# Antibody Fv design against a RelE/ParE family toxin

The target is a type II toxin-antitoxin system RelE/ParE family toxin.

Target sequence: MTFRLMVDKRALGFLNSLEAKDQRIIKEKLKILQENPYPGSDGDKEKLHTNKKRESYRLHVARSFTVIYNINPDDNLVFITHIMSIEKAHRRYGRI

Starting Fv, numbered sequentially along each chain: VH: EVQLVESGGGLVQPGGSLRLSCAASGFSLNDYYLSWVRQAPGKGLEWVATIIPVLDEIYYLDSVKGRFTISRDSSKNTLYLQMNSLRAEDTAVYYCAPEYNLRTEYWGQGTLVTVSS VL: DIQMTQSPSSLSASVGDRVTITCKASQNIYRFLAWYQQKPGKAPKTLIYLARRLDTGVPSRFSGSGSGTDFTLTISSLQPEDFATYFCLQLGSYPRTFGQGTKVEIK

In silico complex, binder last:
Amino acid sequence: MTFRLMVDKRALGFLNSLEAKDQRIIKEKLKILQENPYPGSDGDKEKLHTNKKRESYRLHVARSFTVIYNINPDDNLVFITHIMSIEKAHRRYGRI
Amino acid sequence: EVQLVESGGGLVQPGGSLRLSCAASGFSLNDYYLSWVRQAPGKGLEWVATIIPVLDEIYYLDSVKGRFTISRDSSKNTLYLQMNSLRAEDTAVYYCAPEYNLRTEYWGQGTLVTVSS
Amino acid sequence: DIQMTQSPSSLSASVGDRVTITCKASQNIYRFLAWYQQKPGKAPKTLIYLARRLDTGVPSRFSGSGSGTDFTLTISSLQPEDFATYFCLQLGSYPRTFGQGTKVEIK
């Protein structure tokens, strides 16, 4: 099953502000979400516990970044809402 | 105000080269899936190439692979199509088509490429 | 490659008619389909995206339906400005492929 990625403009802005190496690492990991956005045995993806209507998930990237996303399974869509440093992600969402 | 300005079309002989440009203002091309779509005179629409900045992916129509190169320059907010080894069947109006979230938000007005002896 | 079979290739209709245009994909494309309108000498205009969602500023007489392989564009009451050529595009896989178009002409 193949998902299409949609990306919040601010998340793209953060990504585009990074050094080329970090951009490449994040972009490579984003391709994983097209193939399978759901958590599995790899441990790089997690469902977040929120009080929002939409289920949110996070993808860990290279111990440096976190990608926050929602899944719409009816339309086979993944919406990336945030890309942030691991430090900011720990403050906002806590450790697992 | 959002604008797309395509340029670089013209008359060229078979085997020649052209570079098409699509300059954007009012939005950043880095946020978009970026496509070239062409239409031969009196014919339907044909997808040519797409570059996806957020995924570092590029795709081409099979008949243009190795001859056409899609690229962008983020500092100029401009999409390019380098067309080499042009053939008569490449004669078409070429459109720039930025896509955000599976929606083609804008279409350029097109630039005509004519490949003829 | 995914083939898009668009039908009919042309039709004649009167103002006020209900018009239905179909596209059939050779493989499952989920809802990754768009509809475009094109008038002679002009760039295409987006009507419908994600099979069913109306683009900004598109009149409510246009609607899209379907998922998987079978898709329909409907114009509930044809207006004079709706005489044009209509195309579907699948965005589910590369190469992206258009239907061959449907020319809607005045009867």
């Amino acid at each position: 099953m193949t998902f299409r990625l949609m990306v919040d403009k601010r998340a793209l802005g953060f990504l585009n502000s990074l050094e080329a190496k970090d951009q490449r690492i994040i972009k490579e990991k984003l391709k994983i979400l097209q193939e399978n956005p759901y958590p599995g045995s790899d441990g790089d993806k997690e469902k977040l516990h929120t009080n929002k209507k939409r289920e949110s998930y996070r993808l860990h990237v290279a111990r440096s970044f976190t990608v926050i996303y929602n899944i719409n399974p009816d339309d086979n869509l993944v919406f990336i809402t945030h890309i942030m440093s691991i430090e900011k992600a720990h403050r906002r969402y806590g450790r697992i | 105000e959002v604008q797309l300005v395509e340029s670089g079309g013209g008359l060229v002989q078979p085997g020649g080269s052209l570079r098409l440009s699509c300059a954007a203002s009012g939005f950043s091309l880095n946020d978009y899936y970026l496509s070239w779509v062409r239409q031969a005179p009196g014919k339907g629409l044909e997808w040519v190439a797409t570059i996806i900045p957020v995924l570092d992916e590029i795709y081409y129509l099979d008949s243009v692979k190795g001859r056409f190169t899609i690229s962008r320059d983020s500092s100029k907010n401009t999409l390019y199509l380098q067309m080499n080894s042009l053939r008569a069947e490449d004669t078409a109006v070429y459109y720039c088509a930025p896509e955000y979230n599976l929606r083609t938000e804008y279409w350029g007005q097109g630039t005509l490429v004519t490949v003829s002896s | 490659d995914i083939q898009m079979t668009q039908s009919p290739s042309s039709l004649s209709a009167s103002v006020g008619d209900r018009v239905t245009i179909t596209c059939k994909a050779s493989q499952n494309i989920y809802r990754f389909l768009a509809w475009y309108q094109q008038k002679p000498g002009k760039a295409p205009k987006t009507l419908i995206y994600l099979a069913r969602r109306l683009d900004t500023g598109v009149p409510s007489r246009f609607s899209g339906s379907g998922s998987g392989t079978d898709f329909t564009l409907t114009i509930s009451s044809l207006q004079p400005e709706d005489f044009a050529t209509y195309f579907c595009l699948q965005l589910g896989s590369y190469p992206r492929t258009f239907g061959q178009g449907t020319k809607v002409e005045i009867k």

All structures and binding outcomes here are computed predictions, not experimental measurements.

## The first loop of each chain

The first candidate is light Arg31→Gln. The arginine lies against target Asp75, forms a salt bridge with it and hydrogen-bonds to the backbone of Asp74. The edit is predicted to be beneficial and is kept. Glutamine retains only the packing on Asp75, while heavy Tyr100 gains a hydrogen bond to the backbone of target Lys9. The local contacts do not explain the gain.

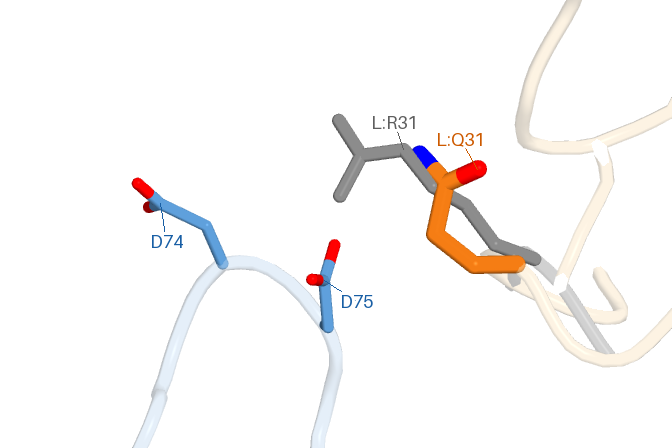
Light Arg31→Gln beside target Asp74 and Asp75, with the old side chain gray, the new one orange and target residues blue. Each close-up shows one of several predicted models, with close polar atoms joined by dashes; the text follows the consensus of the predictions, so the two can differ.

Next comes heavy Asp31→Tyr + light Phe32→Gln + light Leu91→Phe. The aspartate touches target Leu12 and hydrogen-bonds to Asn16, the phenylalanine rests on target Arg4, Asn76 and Leu77, and the leucine grazes Arg4. The modelled interface improves, and all three edits carry forward. Heavy Tyr31 covers target Lys9, Leu12 and Gly13. Light Gln32 hydrogen-bonds to the backbone of target Asp75 and Asn76, and the light Phe91 backbone bonds to target Arg4. Broader helix coverage and new polar pairing may both help.

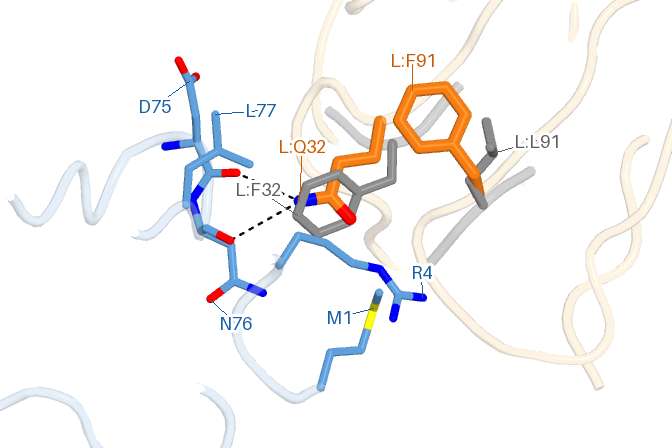
Light Phe32→Gln + light Leu91→Phe with target Met1, Arg4, Asp75, Asn76 and Leu77.

Heavy Asn30→Ser + light Gln31→Arg changes an asparagine that skims target Asn16 and a glutamine hydrogen-bonded to target Asp75. The pair is predicted to improve binding and is adopted. Serine hydrogen-bonds to Asn16, the Asp75 salt bridge returns, and heavy Tyr32 bonds to target Lys9. Since removing this arginine helped earlier, the gain may come from the serine or from the arginine's altered surroundings.

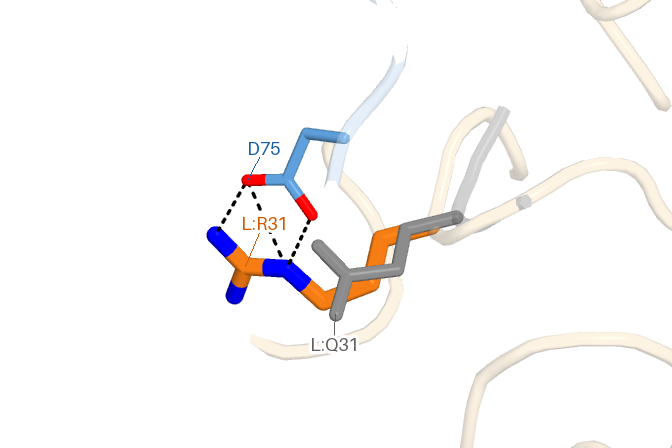
Light Gln31→Arg beside target Asp75.

## The target helices and the adjoining strand

In heavy Tyr33→Gln + heavy Pro53→Arg + light Gly92→Ala, the tyrosine and glycine have only marginal contact with target Leu5 and Arg4, respectively, and the proline backbone bonds to target Lys27. The set is predicted to be neutral and is not kept. Heavy Arg53 adds hydrogen bonds to target Asn16 and Gln23, the alanine backbone bonds to Arg4, and heavy Gln33 finds no lasting partner. Placing a positive charge near target Lys27 may cancel the gains.

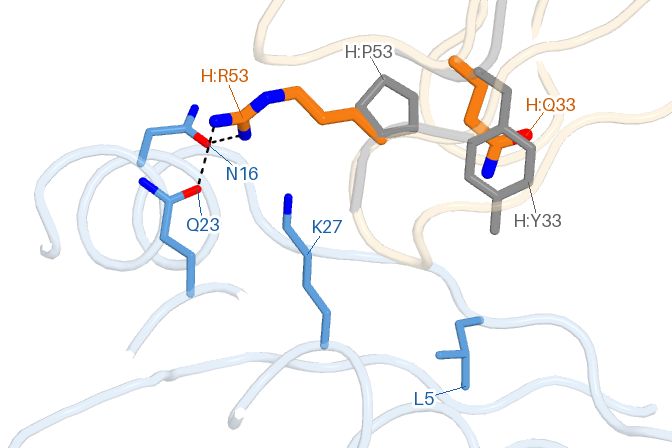
Heavy Pro53→Arg + heavy Tyr33→Gln with target Leu5, Asn16, Gln23 and Lys27.

Heavy Val54→Ala + light Tyr30→His alters a valine seated on target Leu12 and a tyrosine against target Asp75 and Asn76. The modelled interface deteriorates sharply, and the best design so far stands. Histidine keeps the tyrosine's partners and adds target Asp74, but alanine only brushes Leu12 and its neighbours. Heavy Tyr100 and Asn101 lose hydrogen bonds to the backbone of target Lys9 and Val7, respectively. Lost hydrophobic filling is a plausible cause, though histidine may contribute.

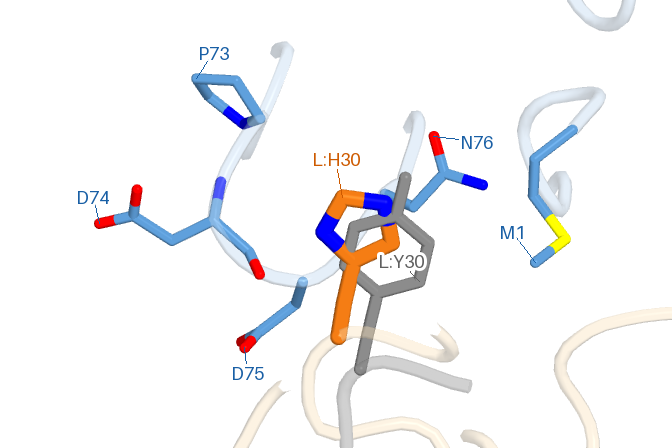
Light Tyr30→His with target Met1, Pro73, Asp74, Asp75 and Asn76.

Heavy Tyr100→Gln replaces a residue that lies along target Lys9 and hydrogen-bonds to the backbone of Val7 and Lys9. It is predicted to be deleterious and is dropped. Glutamine hardly reaches Lys9, and heavy Tyr32 and Asn101 also lose hydrogen bonds to the target. This single edit suggests that tyrosine both grips the target and positions its neighbours.

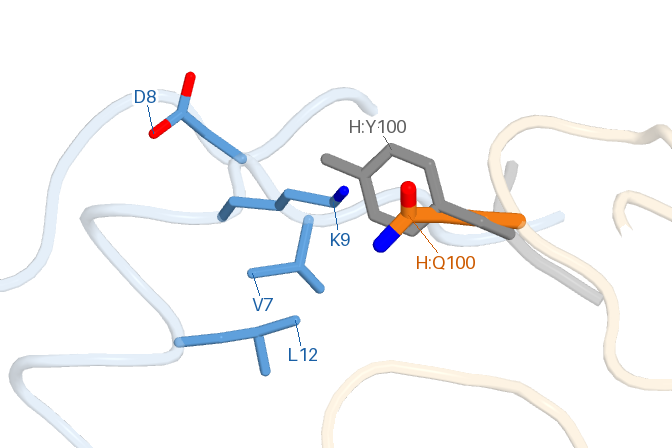
Heavy Tyr100→Gln with target Val7, Asp8, Lys9 and Leu12.

The next candidate is heavy Leu55→Ile + heavy Asn101→Tyr. The leucine nestles among target Leu5, Leu30 and Lys31, its backbone bonded to Lys31. The asparagine touches target Met6 and bonds to the Val7 backbone. The pair is predicted to impair binding and is set aside. Isoleucine keeps the packing and tyrosine reaches target Met6 and Phe79, but neither retains its predecessor's hydrogen bond. Added nonpolar contact apparently fails to replace that pairing.

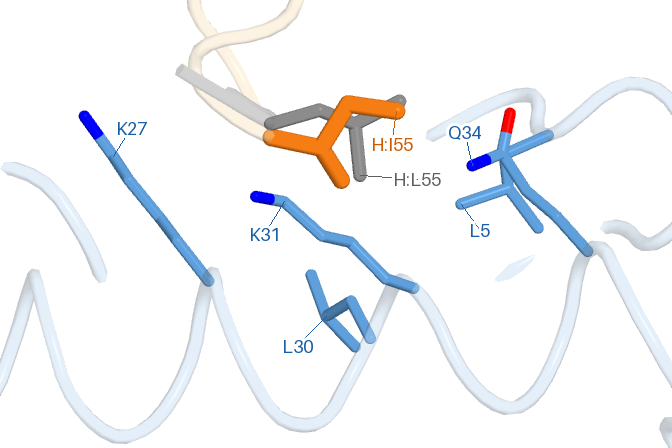
Heavy Leu55→Ile with target Leu5, Lys27, Leu30, Lys31 and Gln34.

## Around target Arg4, Lys9 and Lys27

Heavy Tyr33→Trp + light Arg96→Trp changes a tyrosine at the fringe of target Leu5 and an arginine close to the like-charged target Arg4. The modelled interface improves, making this the best design so far. Heavy Trp33 lies against target Arg4, which light Trp96 only grazes. Heavy Glu99 gains a salt bridge to that arginine, and heavy Leu102 adds packing on target Met6 and Leu77. Relieved repulsion and a larger aromatic face probably suit Arg4, but their effects are not separated.

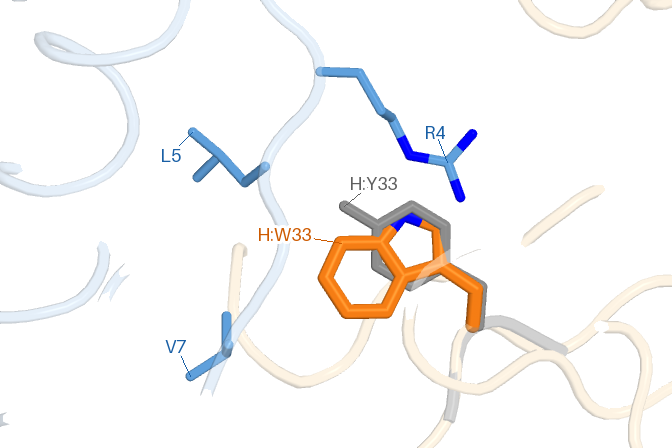
Heavy Tyr33→Trp with target Arg4, Leu5 and Val7.

Heavy Tyr100→Asp + heavy Leu102→Val edits the tyrosine bonded to target Val7 and Lys9 and the leucine spanning target Arg4, Met6 and Leu77. It is predicted to be strongly deleterious and is discarded. Aspartate forms a salt bridge with Lys9 but gives up the packing and the bonds to the target backbone, while valine falls short of Leu77. A charge pair seems poor compensation for those losses.

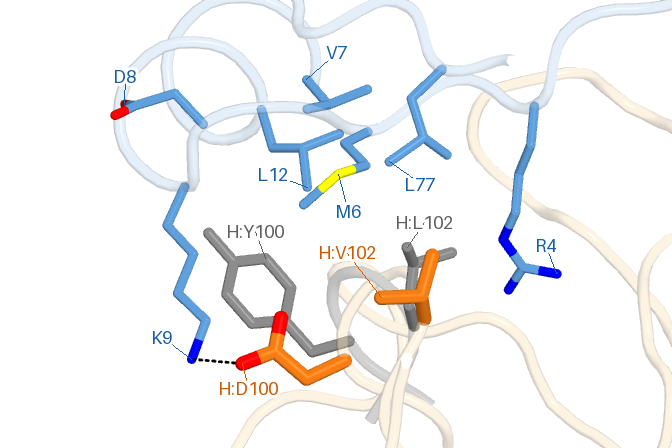
Heavy Leu102→Val + heavy Tyr100→Asp with target Arg4, Met6, Val7, Lys9 and Leu77.

Both sites in heavy Pro53→Phe + heavy Asp56→Thr face target Lys27, the proline through a backbone hydrogen bond and the aspartate through packing and a salt bridge. The modelled interface deteriorates, so neither edit stays. Phenylalanine preserves the backbone bond, but threonine only skims target Lys27 and Lys31. The missing negative charge is the likeliest explanation, although the bulky ring is not ruled out.

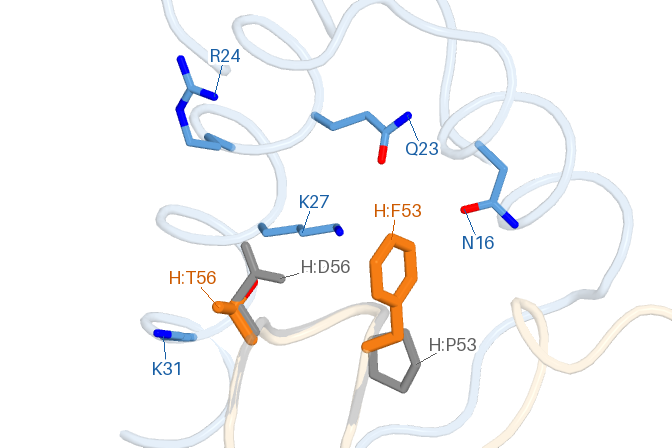
Heavy Asp56→Thr + heavy Pro53→Phe with target Asn16, Gln23, Arg24, Lys27 and Lys31.

## Target Asp75 and the stretch from Arg4 to Asn16

Heavy Val54→Lys + heavy Tyr100→Phe + light Arg31→Tyr involves the valine on target Leu12, the tyrosine bonded to target Val7 and Lys9, and the arginine paired with target Asp75. The combination is predicted to impair binding severely and is rejected. No reliable placement of the Fv emerges, so contacts cannot explain the result. On chemical grounds, a charge at a hydrophobic site, a missing hydroxyl and a lost charge pair could each matter.

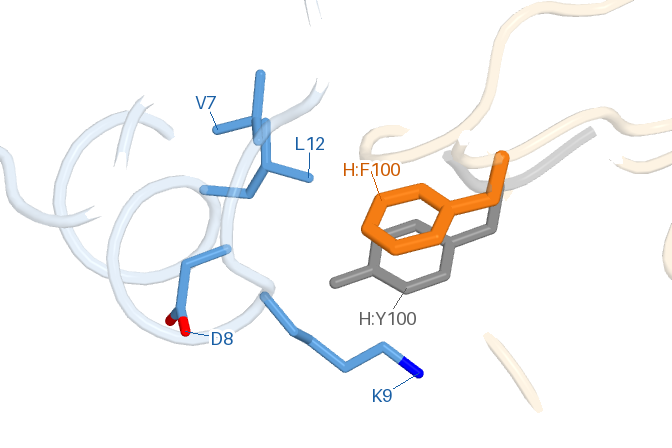
Heavy Tyr100→Phe, laid onto the earlier design's pose, with target Val7, Asp8, Lys9 and Leu12.

Light Arg31→Met + light Trp96→Ser replaces the salt-bridge partner of target Asp75 and the tryptophan bordering target Arg4. The pair is predicted to be deleterious and is not retained. Methionine still touches Asp75 but cannot pair with its charge, serine has no stable target contact, and light Leu50 leaves target Leu77. Because light position 31 did well without its salt bridge earlier, the loss of tryptophan's bulk may matter here.

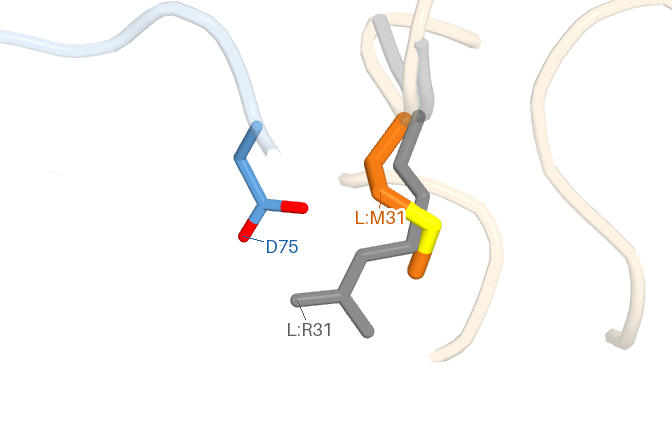
Light Arg31→Met beside target Asp75.

In heavy Tyr32→Phe + heavy Glu99→Gln + heavy Tyr100→Phe, the first tyrosine brushes target Lys9, the glutamate pairs with target Arg4, and the second tyrosine bonds to the target backbone at Val7 and Lys9. The modelled interface deteriorates greatly, and the edits are dropped. Heavy Phe32 and Gln99 make no persistent target contact, while heavy Phe100 keeps only the packing on target Lys9. With shapes nearly unchanged, the lost charge and hydroxyls are probably responsible, in unknown shares.

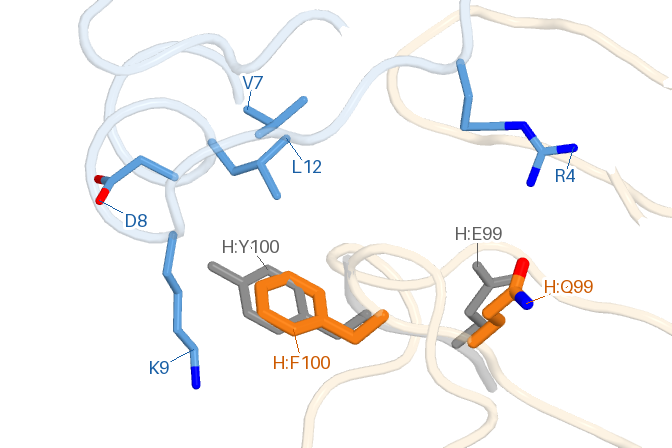
Heavy Tyr100→Phe + heavy Glu99→Gln with target Arg4, Val7, Asp8, Lys9 and Leu12.

Heavy Tyr31→Pro exchanges the ring that covers target Lys9, Leu12 and Gly13. The edit is predicted to be strongly deleterious, so tyrosine stays. Proline touches only Lys9, and heavy Ser30 loses its bond to target Asn16. Proline probably covers too little of the helix and may also distort the loop.

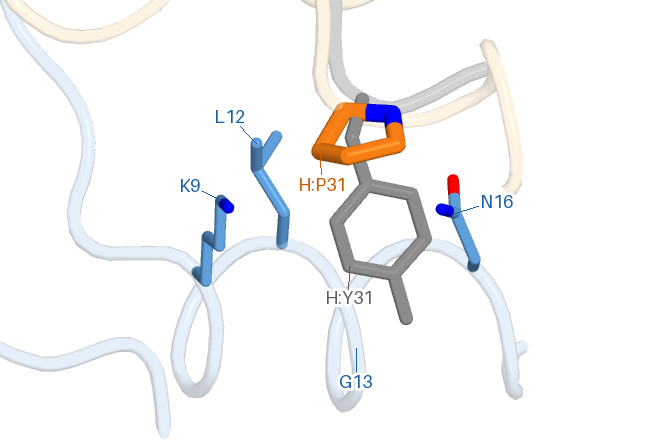
Heavy Tyr31→Pro with target Lys9, Leu12, Gly13 and Asn16.

## The second heavy loop and the third loops

Heavy Ile58→Thr + light Phe91→Leu changes an isoleucine with no sustained target contact and a phenylalanine that now only skims target Arg4. The candidate is predicted to be neutral, leaving the best design so far unchanged. Both replacements are just as peripheral, which probably explains the tolerance, even though light Leu50 loses contact with target Leu77.

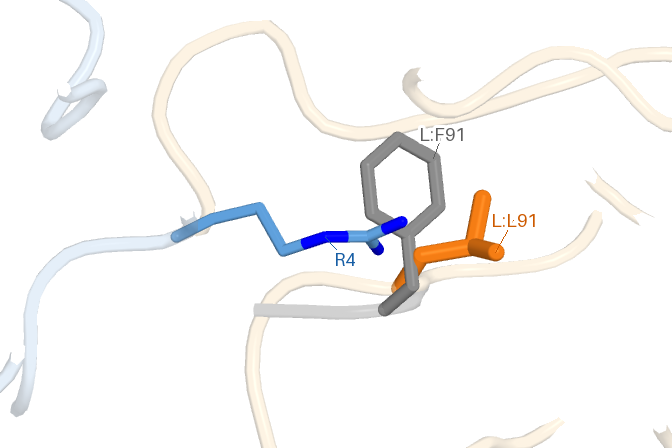
Light Phe91→Leu beside target Arg4.

Heavy Leu55→Phe + heavy Tyr100→Glu + light Tyr30→His alters the residues on target Leu5 and Leu30, Val7 and Lys9, and Asp75 and Asn76, respectively. It is predicted to impair binding greatly and is not adopted. Phenylalanine reproduces the leucine's contacts, and histidine keeps only Asn76. Glutamate forms a salt bridge with Lys9, but neither it nor heavy Asn101 bonds to the target backbone. Charge pairing again appears unable to replace those hydrogen bonds.

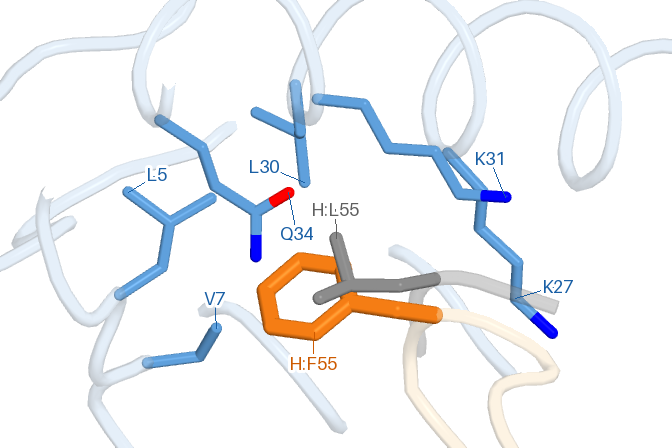
Heavy Leu55→Phe with target Leu5, Val7, Lys27, Leu30, Lys31 and Gln34.

Heavy Glu99→Leu + heavy Tyr100→Val replaces the glutamate paired with target Arg4 and the tyrosine on target Val7 and Lys9. The modelled interface deteriorates severely, and the pair is discarded. The predicted arrangement is too uncertain to assign contacts. A likely reason is that aliphatic side chains can supply neither the salt bridge nor the hydrogen bonds.

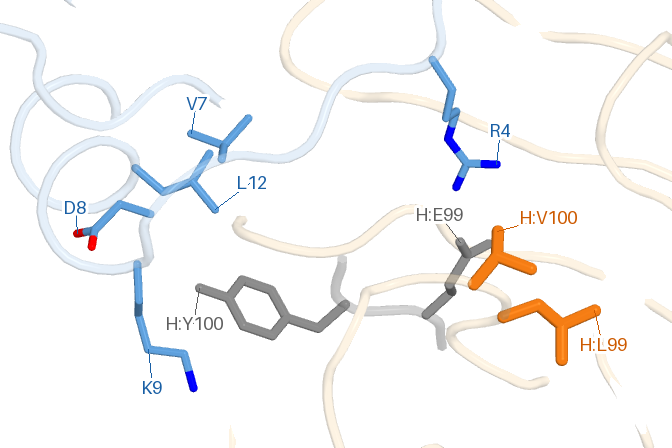
Heavy Tyr100→Val + heavy Glu99→Leu, laid onto the earlier design's pose, with target Arg4, Val7, Asp8, Lys9 and Leu12.

## The whole interface

The best design overall comes from the double-tryptophan candidate. It carries heavy Asn30→Ser + heavy Asp31→Tyr + heavy Tyr33→Trp + light Phe32→Gln + light Leu91→Phe + light Arg96→Trp, with light Arg31 restored. Its interface is confidently modelled and is predicted to be far better than the starting one.

Final Fv: VH: EVQLVESGGGLVQPGGSLRLSCAASGFSLSYYWLSWVRQAPGKGLEWVATIIPVLDEIYYLDSVKGRFTISRDSSKNTLYLQMNSLRAEDTAVYYCAPEYNLRTEYWGQGTLVTVSS VL: DIQMTQSPSSLSASVGDRVTITCKASQNIYRQLAWYQQKPGKAPKTLIYLARRLDTGVPSRFSGSGSGTDFTLTISSLQPEDFATYFCLQFGSYPWTFGQGTKVEIK

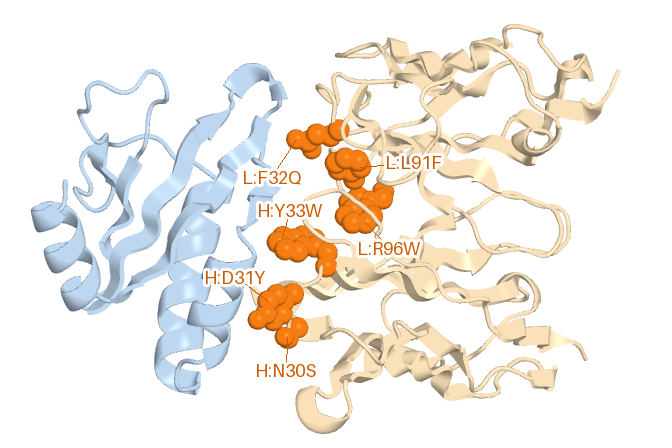
The whole final complex, with the target pale blue, the binder pale orange and side chains that differ from the start as orange spheres.

The predictions favor tyrosine at heavy 100, bonding to the backbone of target Val7 and Lys9, and tyrosine at heavy 31, covering the helix around target Leu12. Single edits support both.

The other preferences are inferred from combined edits. Target Arg4 appears to want an acid at heavy 99, a broad aromatic at heavy 33 and a bulky, uncharged residue at light 96. Heavy Val54, Leu55 and Leu102 supply hydrophobic packing, and heavy Asp56 pairs with target Lys27. Heavy Ser30, heavy Asn101 and light Gln32 supply hydrogen bonds. Light Tyr30 and Arg31 cover target Asp75, though the evidence for that salt bridge is mixed. Heavy 58 and light 91 look tolerant.

The predictions argue against proline at heavy 31, smaller side chains at heavy 54 and 102, and removing the acids facing target Arg4 and Lys27. Above all, they disfavor replacing heavy Tyr100, even for a salt bridge to target Lys9.